Biochemist: The target is the TRAM domain of tRNA-2-methylthio-N(6)-dimethylallyladenosine synthase from Solibacter usitatus, and the binder is an antibody Fv.

Target sequence: AEMIGSIQEVLVEGRNQALGQWIGRTTCNRTLNFSHPDTNGNELVGKYLPVRVTRSGPNSLVGESAA

Starting design: VH: EVQLVESGGGLVQPGGSLRLSCAASGFTSDKIWMHWVRQAPGKGLEWVAVIYPYDGSTAYADSVKGRFTISADTSKNTAYLQMNSLRAEDTAVYYCARERSPTFVYMAYWGQGTLVTVSS VL: DIQMTQSPSSLSASVGDRVTITCRASQDISSYLAWYQQKPGKAPKLLIYSASSLESGVPSRFSGSGSGTDFTLTISSLQPEDFATYYCQQALRTPYTFGQGTKVEIK

Modelled complex:
Amino acid sequence: AEMIGSIQEVLVEGRNQALGQWIGRTTCNRTLNFSHPDTNGNELVGKYLPVRVTRSGPNSLVGESAA
Amino acid sequence: EVQLVESGGGLVQPGGSLRLSCAASGFTSDKIWMHWVRQAPGKGLEWVAVIYPYDGSTAYADSVKGRFTISADTSKNTAYLQMNSLRAEDTAVYYCARERSPTFVYMAYWGQGTLVTVSS
Amino acid sequence: DIQMTQSPSSLSASVGDRVTITCRASQDISSYLAWYQQKPGKAPKLLIYSASSLESGVPSRFSGSGSGTDFTLTISSLQPEDFATYYCQQALRTPYTFGQGTKVEIK
Repeated sequence: AEMIGSIQEVLVEGRNQALGQWIGRTTCNRTLNFSHPDTNGNELVGKYLPVRVTRSGPNSLVGESAA
Repeated sequence: EVQLVESGGGLVQPGGSLRLSCAASGFTSDKIWMHWVRQAPGKGLEWVAVIYPYDGSTAYADSVKGRFTISADTSKNTAYLQMNSLRAEDTAVYYCARERSPTFVYMAYWGQGTLVTVSS
Repeated sequence: DIQMTQSPSSLSASVGDRVTITCRASQDISSYLAWYQQKPGKAPKLLIYSASSLESGVPSRFSGSGSGTDFTLTISSLQPEDFATYYCQQALRTPYTFGQGTKVEIK
């Protein structure tokens, strides 16, 4: 199914600081890398956030936070 | 002020092609999604396609997949809809619409629409 | 795909009436729901986003409520400029989908 433009609820699991992205999992247990506007270093691990998918690959998704 | 102006509509025969343009002015960003939405005469709104200009990612309604292509030229703040293999049921006013900001997922700005008529 | 069903398809009302339009989604869409107003010959105009948030410049007589699958647009006191067609739209998942529209006419 095409997921581009669709909002996913993502459980945040970690951060890739080299790329400035967060890593989490959708409710369907797909890995998702995403950008979030909060650059203050606030800890997001363990939170659920809405993320709009911008790219869908076979193993993972890419997205942007939707507020 | 954000403004969107569509152009390129007209009369075309079935099986023909047409390219629509949507020129945006005012505040712009390549991280703001741009849409095409159409409305057949006397009917409701039908979403057609969306593009994320930053990386060119797209999605389409099933009714147009394989026939229509949305694209963007960020240097011109313009989105395009290339329509191929046109059918009578594609007859509609085509609106472009844009979201307000990178995290806002609703169509806040709309153009005036451009009419496409597919008829023999 | 997510189907959006509006009720009623049309209604007649007088200036000053309270008008209620409903929209039902075929799947849970949380609060990712917008309402648009469209007058004849004009582009749609965003009224409500996120189910209940009023767009800037929209009169406060418009309000939205609901989450999940059931949503309502209310006009508390209908004005002459409110005679139009109203559409709901889900923004959760592509393909984005609109309701069939509700035409509000002069009684």

Where do they meet?

Structural biologist: Mainly on the target's strands, around G5 to I7, R52 to R55, and E64. Numbering runs sequentially along each chain. All structures and outcomes here are computed, and no experiment supports them.

Biochemist: The first design makes three VH swaps: W to Y at position 33, S to N at position 57, and T to V at position 103. What happens?

Structural biologist: W33 lies against target I4, G5, R52 and T54. S57 touches I4 and hydrogen-bonds to the T54 backbone, while T103 grazes S65 to A67. The design ranks far worse than the start, our reference until something outranks it. No reliable pose emerges, and no single swap can be blamed.

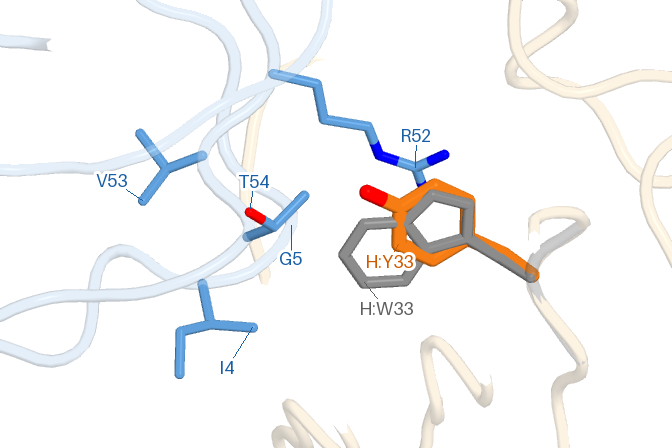
VH W to Y at position 33 near target I4, G5, R52 and T54, with the old side chain gray, the new orange and the target blue. These views use one predicted model apiece and draw its polar contacts as dashes; the description keeps to bonds found in a majority of the models.

Biochemist: What about V to P at position 105 of VH?

Structural biologist: This CDR-H3 valine rests on target I7 and R52. Proline is predicted to diminish binding. Its placement is uncertain, but its ring may bend the loop unfavorably.

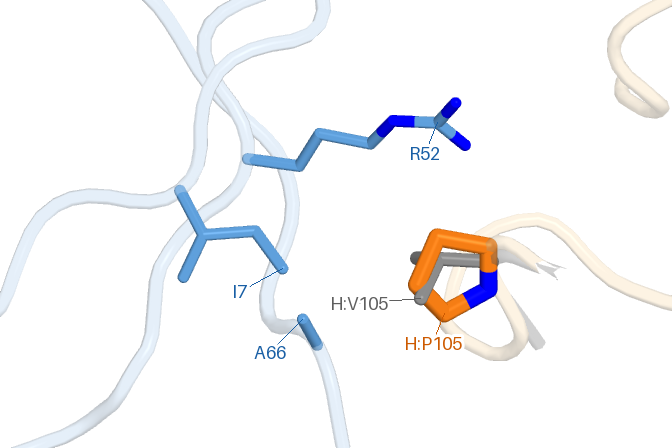
VH V to P at position 105, near target I7 and R52.

Biochemist: And VH W to D at position 33?

Structural biologist: The CDR-H1 tryptophan spans two target segments, around G5 and R52. Aspartate ranks far worse. The model cannot place it confidently, but a small charged group probably cannot cover that surface, even with an arginine nearby.

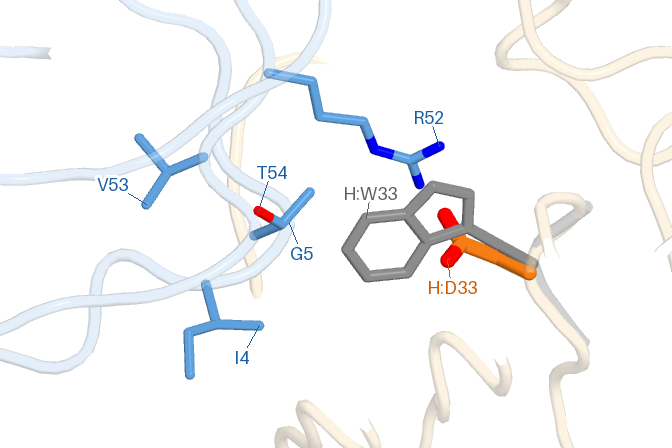
VH W to D at position 33, near target I4, G5, R52 and T54.

Biochemist: How does VH V to D at position 105 fare?

Structural biologist: Valine offers target I7 and R52 a nonpolar surface. This swap is predicted to diminish binding sharply. Without a dependable pose, I can only infer that burying a charge beside isoleucine is costly.

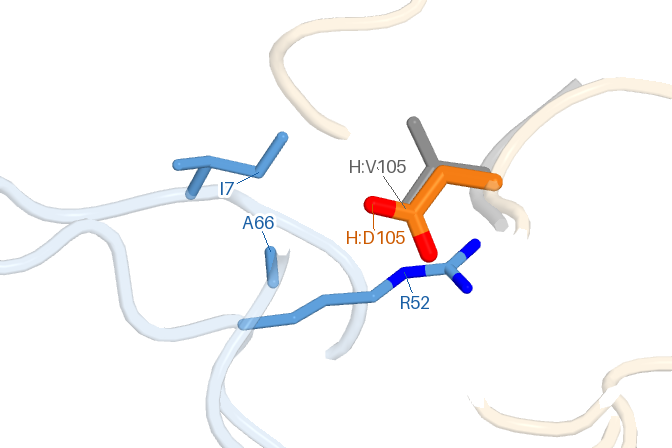
VH V to D at position 105, beside target I7 and R52.

Biochemist: In CDR-H2, what does VH Y to F at position 52 do?

Structural biologist: The tyrosine leans on target T54 and hydrogen-bonds to E64. Phenylalanine ranks far worse. Its contacts are unresolved, but only the hydroxyl is removed, so that group seems important in this reference.

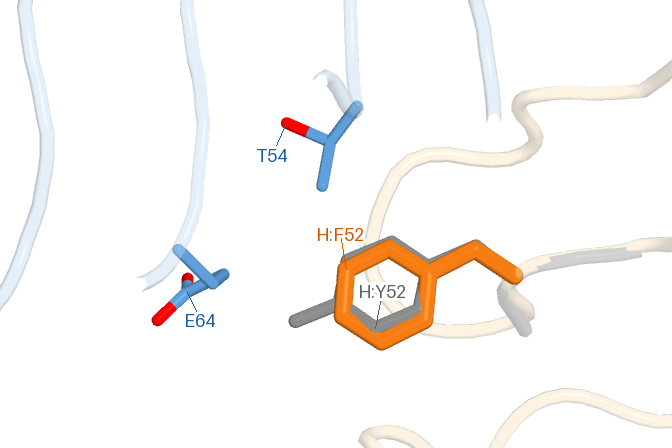
VH Y to F at position 52, near target T54 and E64.

Biochemist: And Y to Q at position 52 of VH?

Structural biologist: That replaces both the ring on target T54 and the hydroxyl reaching E64. It is predicted to diminish binding greatly, with no clear pose. Glutamine can donate hydrogen bonds, but may be too flexible here.

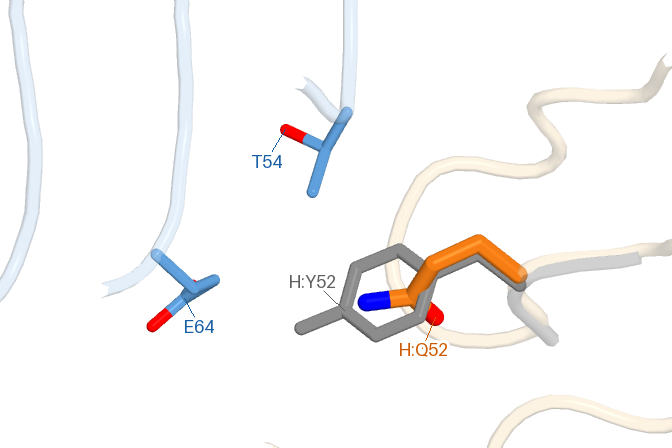
VH Y to Q at position 52, beside target T54 and E64.

Biochemist: What if VH W to V at position 33 and E to L at position 99 join VL Y to H at position 96?

Structural biologist: All three original residues meet target R52: W33 by packing, E99 by a salt bridge, and Y96 by a hydrogen bond. Y96 also touches G5 and bonds to its backbone. The combination ranks far worse. The geometry is uncertain, though disturbing several partners of one arginine is a plausible cause.

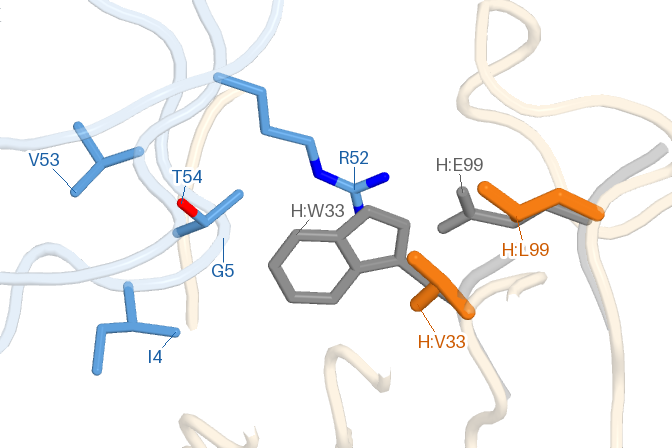
VH W to V at position 33 and E to L at position 99, near target G5, R52 and T54.

Biochemist: What comes of VH Y to N at position 52?

Structural biologist: The reference tyrosine bridges target T54 and E64. With asparagine, the design ranks far worse and has no trustworthy pose. The shorter side chain probably cannot reach both.

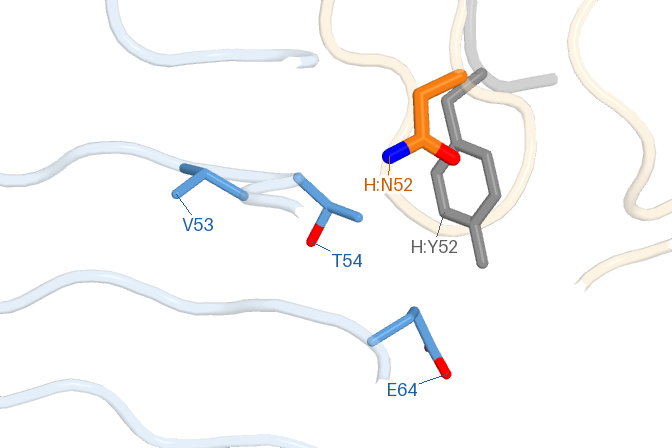
VH Y to N at position 52, near target V53, T54 and E64.

Biochemist: Take VH W to N at position 33 and V to A at position 105, with VL Y to M at position 32.

Structural biologist: W33 covers the patch around target G5 and R52, V105 meets I7 and R52, and Y32 also contacts I7. Together, the swaps are predicted to diminish binding severely. No pose is convincing; smaller side chains may leave too little packing.

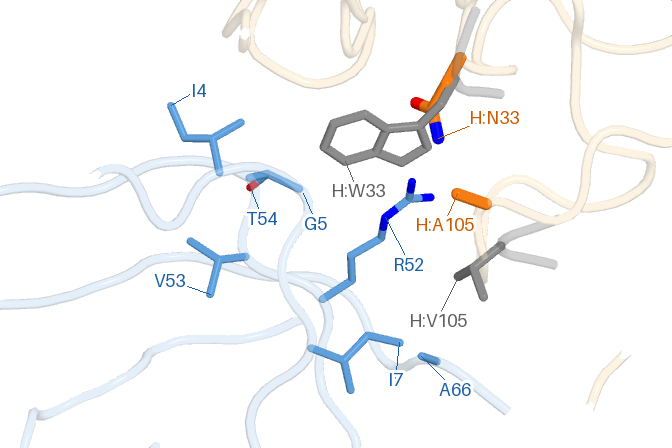
VH W to N at position 33 and V to A at position 105, near target G5, I7 and R52.

Biochemist: Now VH Y to S at position 52 and D to Y at position 55, with VL Y to N at position 96?

Structural biologist: Y52 contacts target T54 and E64, D55 forms a salt bridge with target R55, and Y96 hydrogen-bonds to G5 and R52. This design ranks far better and becomes the reference, carrying all three swaps forward.

Neither VH S52 nor VL N96 keeps a steady contact. VH Y55 now lies against target T54 and E64, hydrogen-bonding to the latter. VH W33 loses I4 but gains a hydrogen bond to E64, and VH S57 settles against T54. The new tyrosine may take over the job of VH Y52, although no swap is isolated.

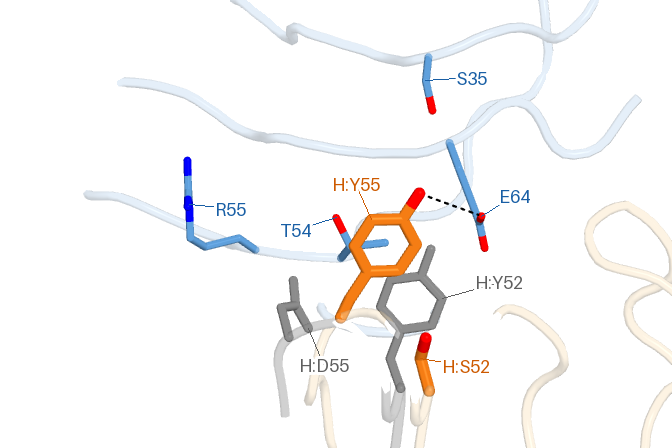
VH D to Y at position 55 and Y to S at position 52, near target T54, R55 and E64.

Biochemist: From there, what about VH S to D at position 57 and T to Q at position 103, plus VL T to S at position 94?

Structural biologist: S57 bonds to the target's T54 backbone, and T103 touches A66. T94 sits against G5 and hydrogen-bonds to I4 and S6. The result ranks far worse. With its pose unsettled, I can only suggest that these close fits depend on side-chain shape.

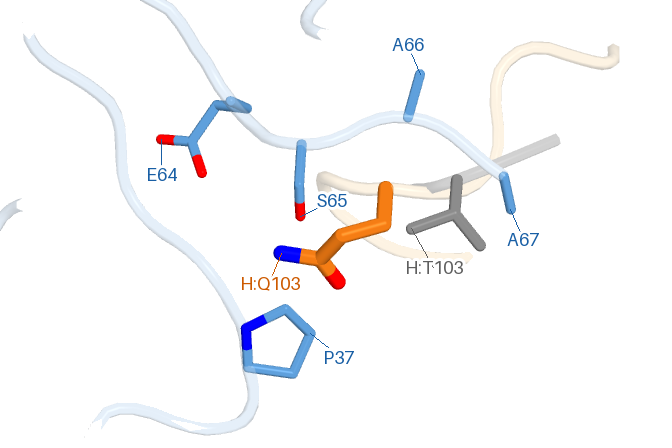
VH T to Q at position 103, near target P37, S65, A66 and A67.

Biochemist: And VH A to S at position 59?

Structural biologist: The alanine only brushes target I4. The design ranks about the same, so the reference stays. Serine is equally peripheral, which may explain the tolerance. VH W33 loses its hydrogen bond to E64 at no apparent cost.

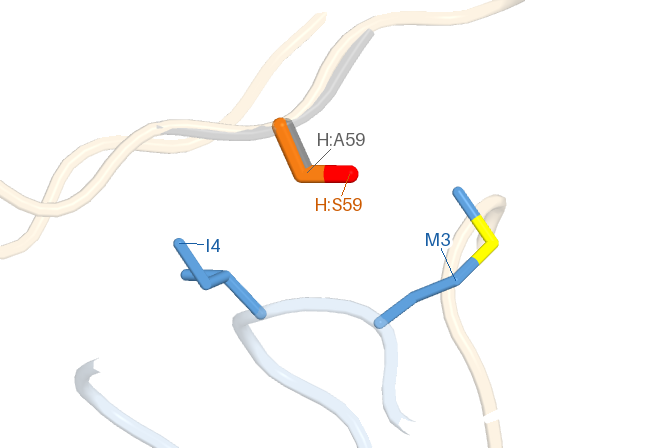
VH A to S at position 59, near target M3 and I4.

Biochemist: How about VH W to Q at position 33?

Structural biologist: Here tryptophan covers target G5 and R52 and hydrogen-bonds to E64. Glutamine is predicted to diminish binding greatly. It keeps only R52, while VH S57 loses its packing against T54 and VL T94 its bonds to S6. VH K31 gains a salt bridge to E64, and VH Y55 reaches target R55 and V62, but these apparently cannot replace the broad ring.

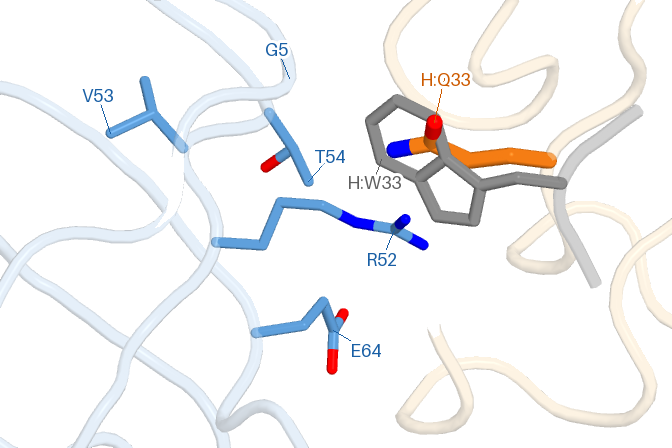
VH W to Q at position 33, near target G5, R52 and E64.

Biochemist: What follows from VH S to H at position 57?

Structural biologist: Serine nestles against target T54, bonding to its backbone. Histidine ranks far worse. No firm pose is available, but the ring is probably too bulky there.

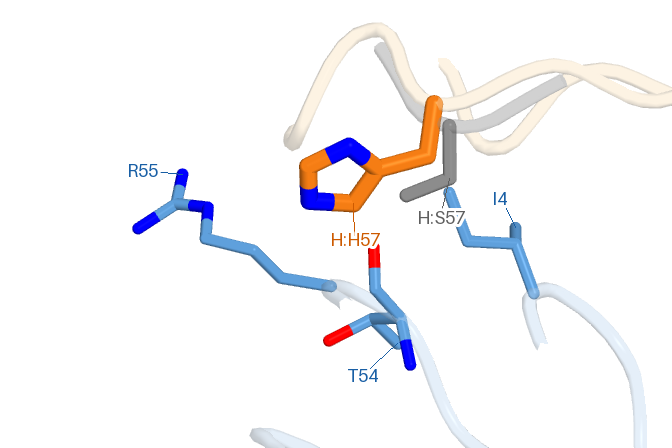
VH S to H at position 57, near target I4, T54 and R55.

Biochemist: And VH S to Y at position 52?

Structural biologist: That serine has no lasting target contact. Restoring tyrosine is predicted to boost binding, and this becomes the reference. The ring rests on target T54, VH W33 gains I4 and V53, and VH Y55 gains target R55. Both W33 and Y55 lose their hold on E64, so broader packing appears to outweigh those hydrogen bonds.

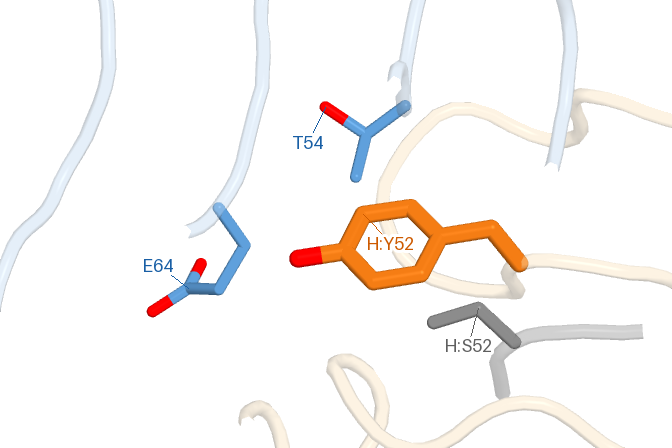
VH S to Y at position 52, near target T54 and E64.

Biochemist: Which design is best overall?

Structural biologist: That one, which ranks far better than the start, with a moderately confident predicted interface. Its net swaps are VH D to Y at position 55 and VL Y to N at position 96; their separate contributions are unknown.

Final design: VH: EVQLVESGGGLVQPGGSLRLSCAASGFTSDKIWMHWVRQAPGKGLEWVAVIYPYYGSTAYADSVKGRFTISADTSKNTAYLQMNSLRAEDTAVYYCARERSPTFVYMAYWGQGTLVTVSS VL: DIQMTQSPSSLSASVGDRVTITCRASQDISSYLAWYQQKPGKAPKLLIYSASSLESGVPSRFSGSGSGTDFTLTISSLQPEDFATYYCQQALRTPNTFGQGTKVEIK

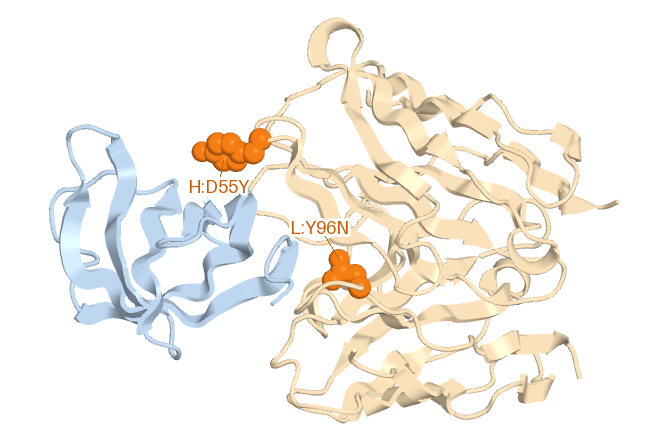
The final complex, with the target pale blue, the binder pale orange and side chains differing from the start as orange spheres.

Biochemist: So what does this target want from a binder?

Structural biologist: The predictions favor aromatic cover over its strands: tryptophan at VH 33 across target I4, G5 and R52 to T54, and tyrosines at VH 52 and 55 around T54. They also favor a small hydrogen-bonding serine at VH 57 and a nonpolar valine at VH 105, against I7 and R52.

The best design keeps VH E99 paired with target R52, VH T103 by S65 and A67, VL Y32 and L92 on I7, and VL T94 along I4 to S6, though none is swapped alone. VH 59 tolerates serine, and VL 96 need not be aromatic in this setting. The predictions argue against shrinking VH W33, replacing VH Y52 on its own, adding bulk at VH 57, or putting proline or aspartate at VH 105.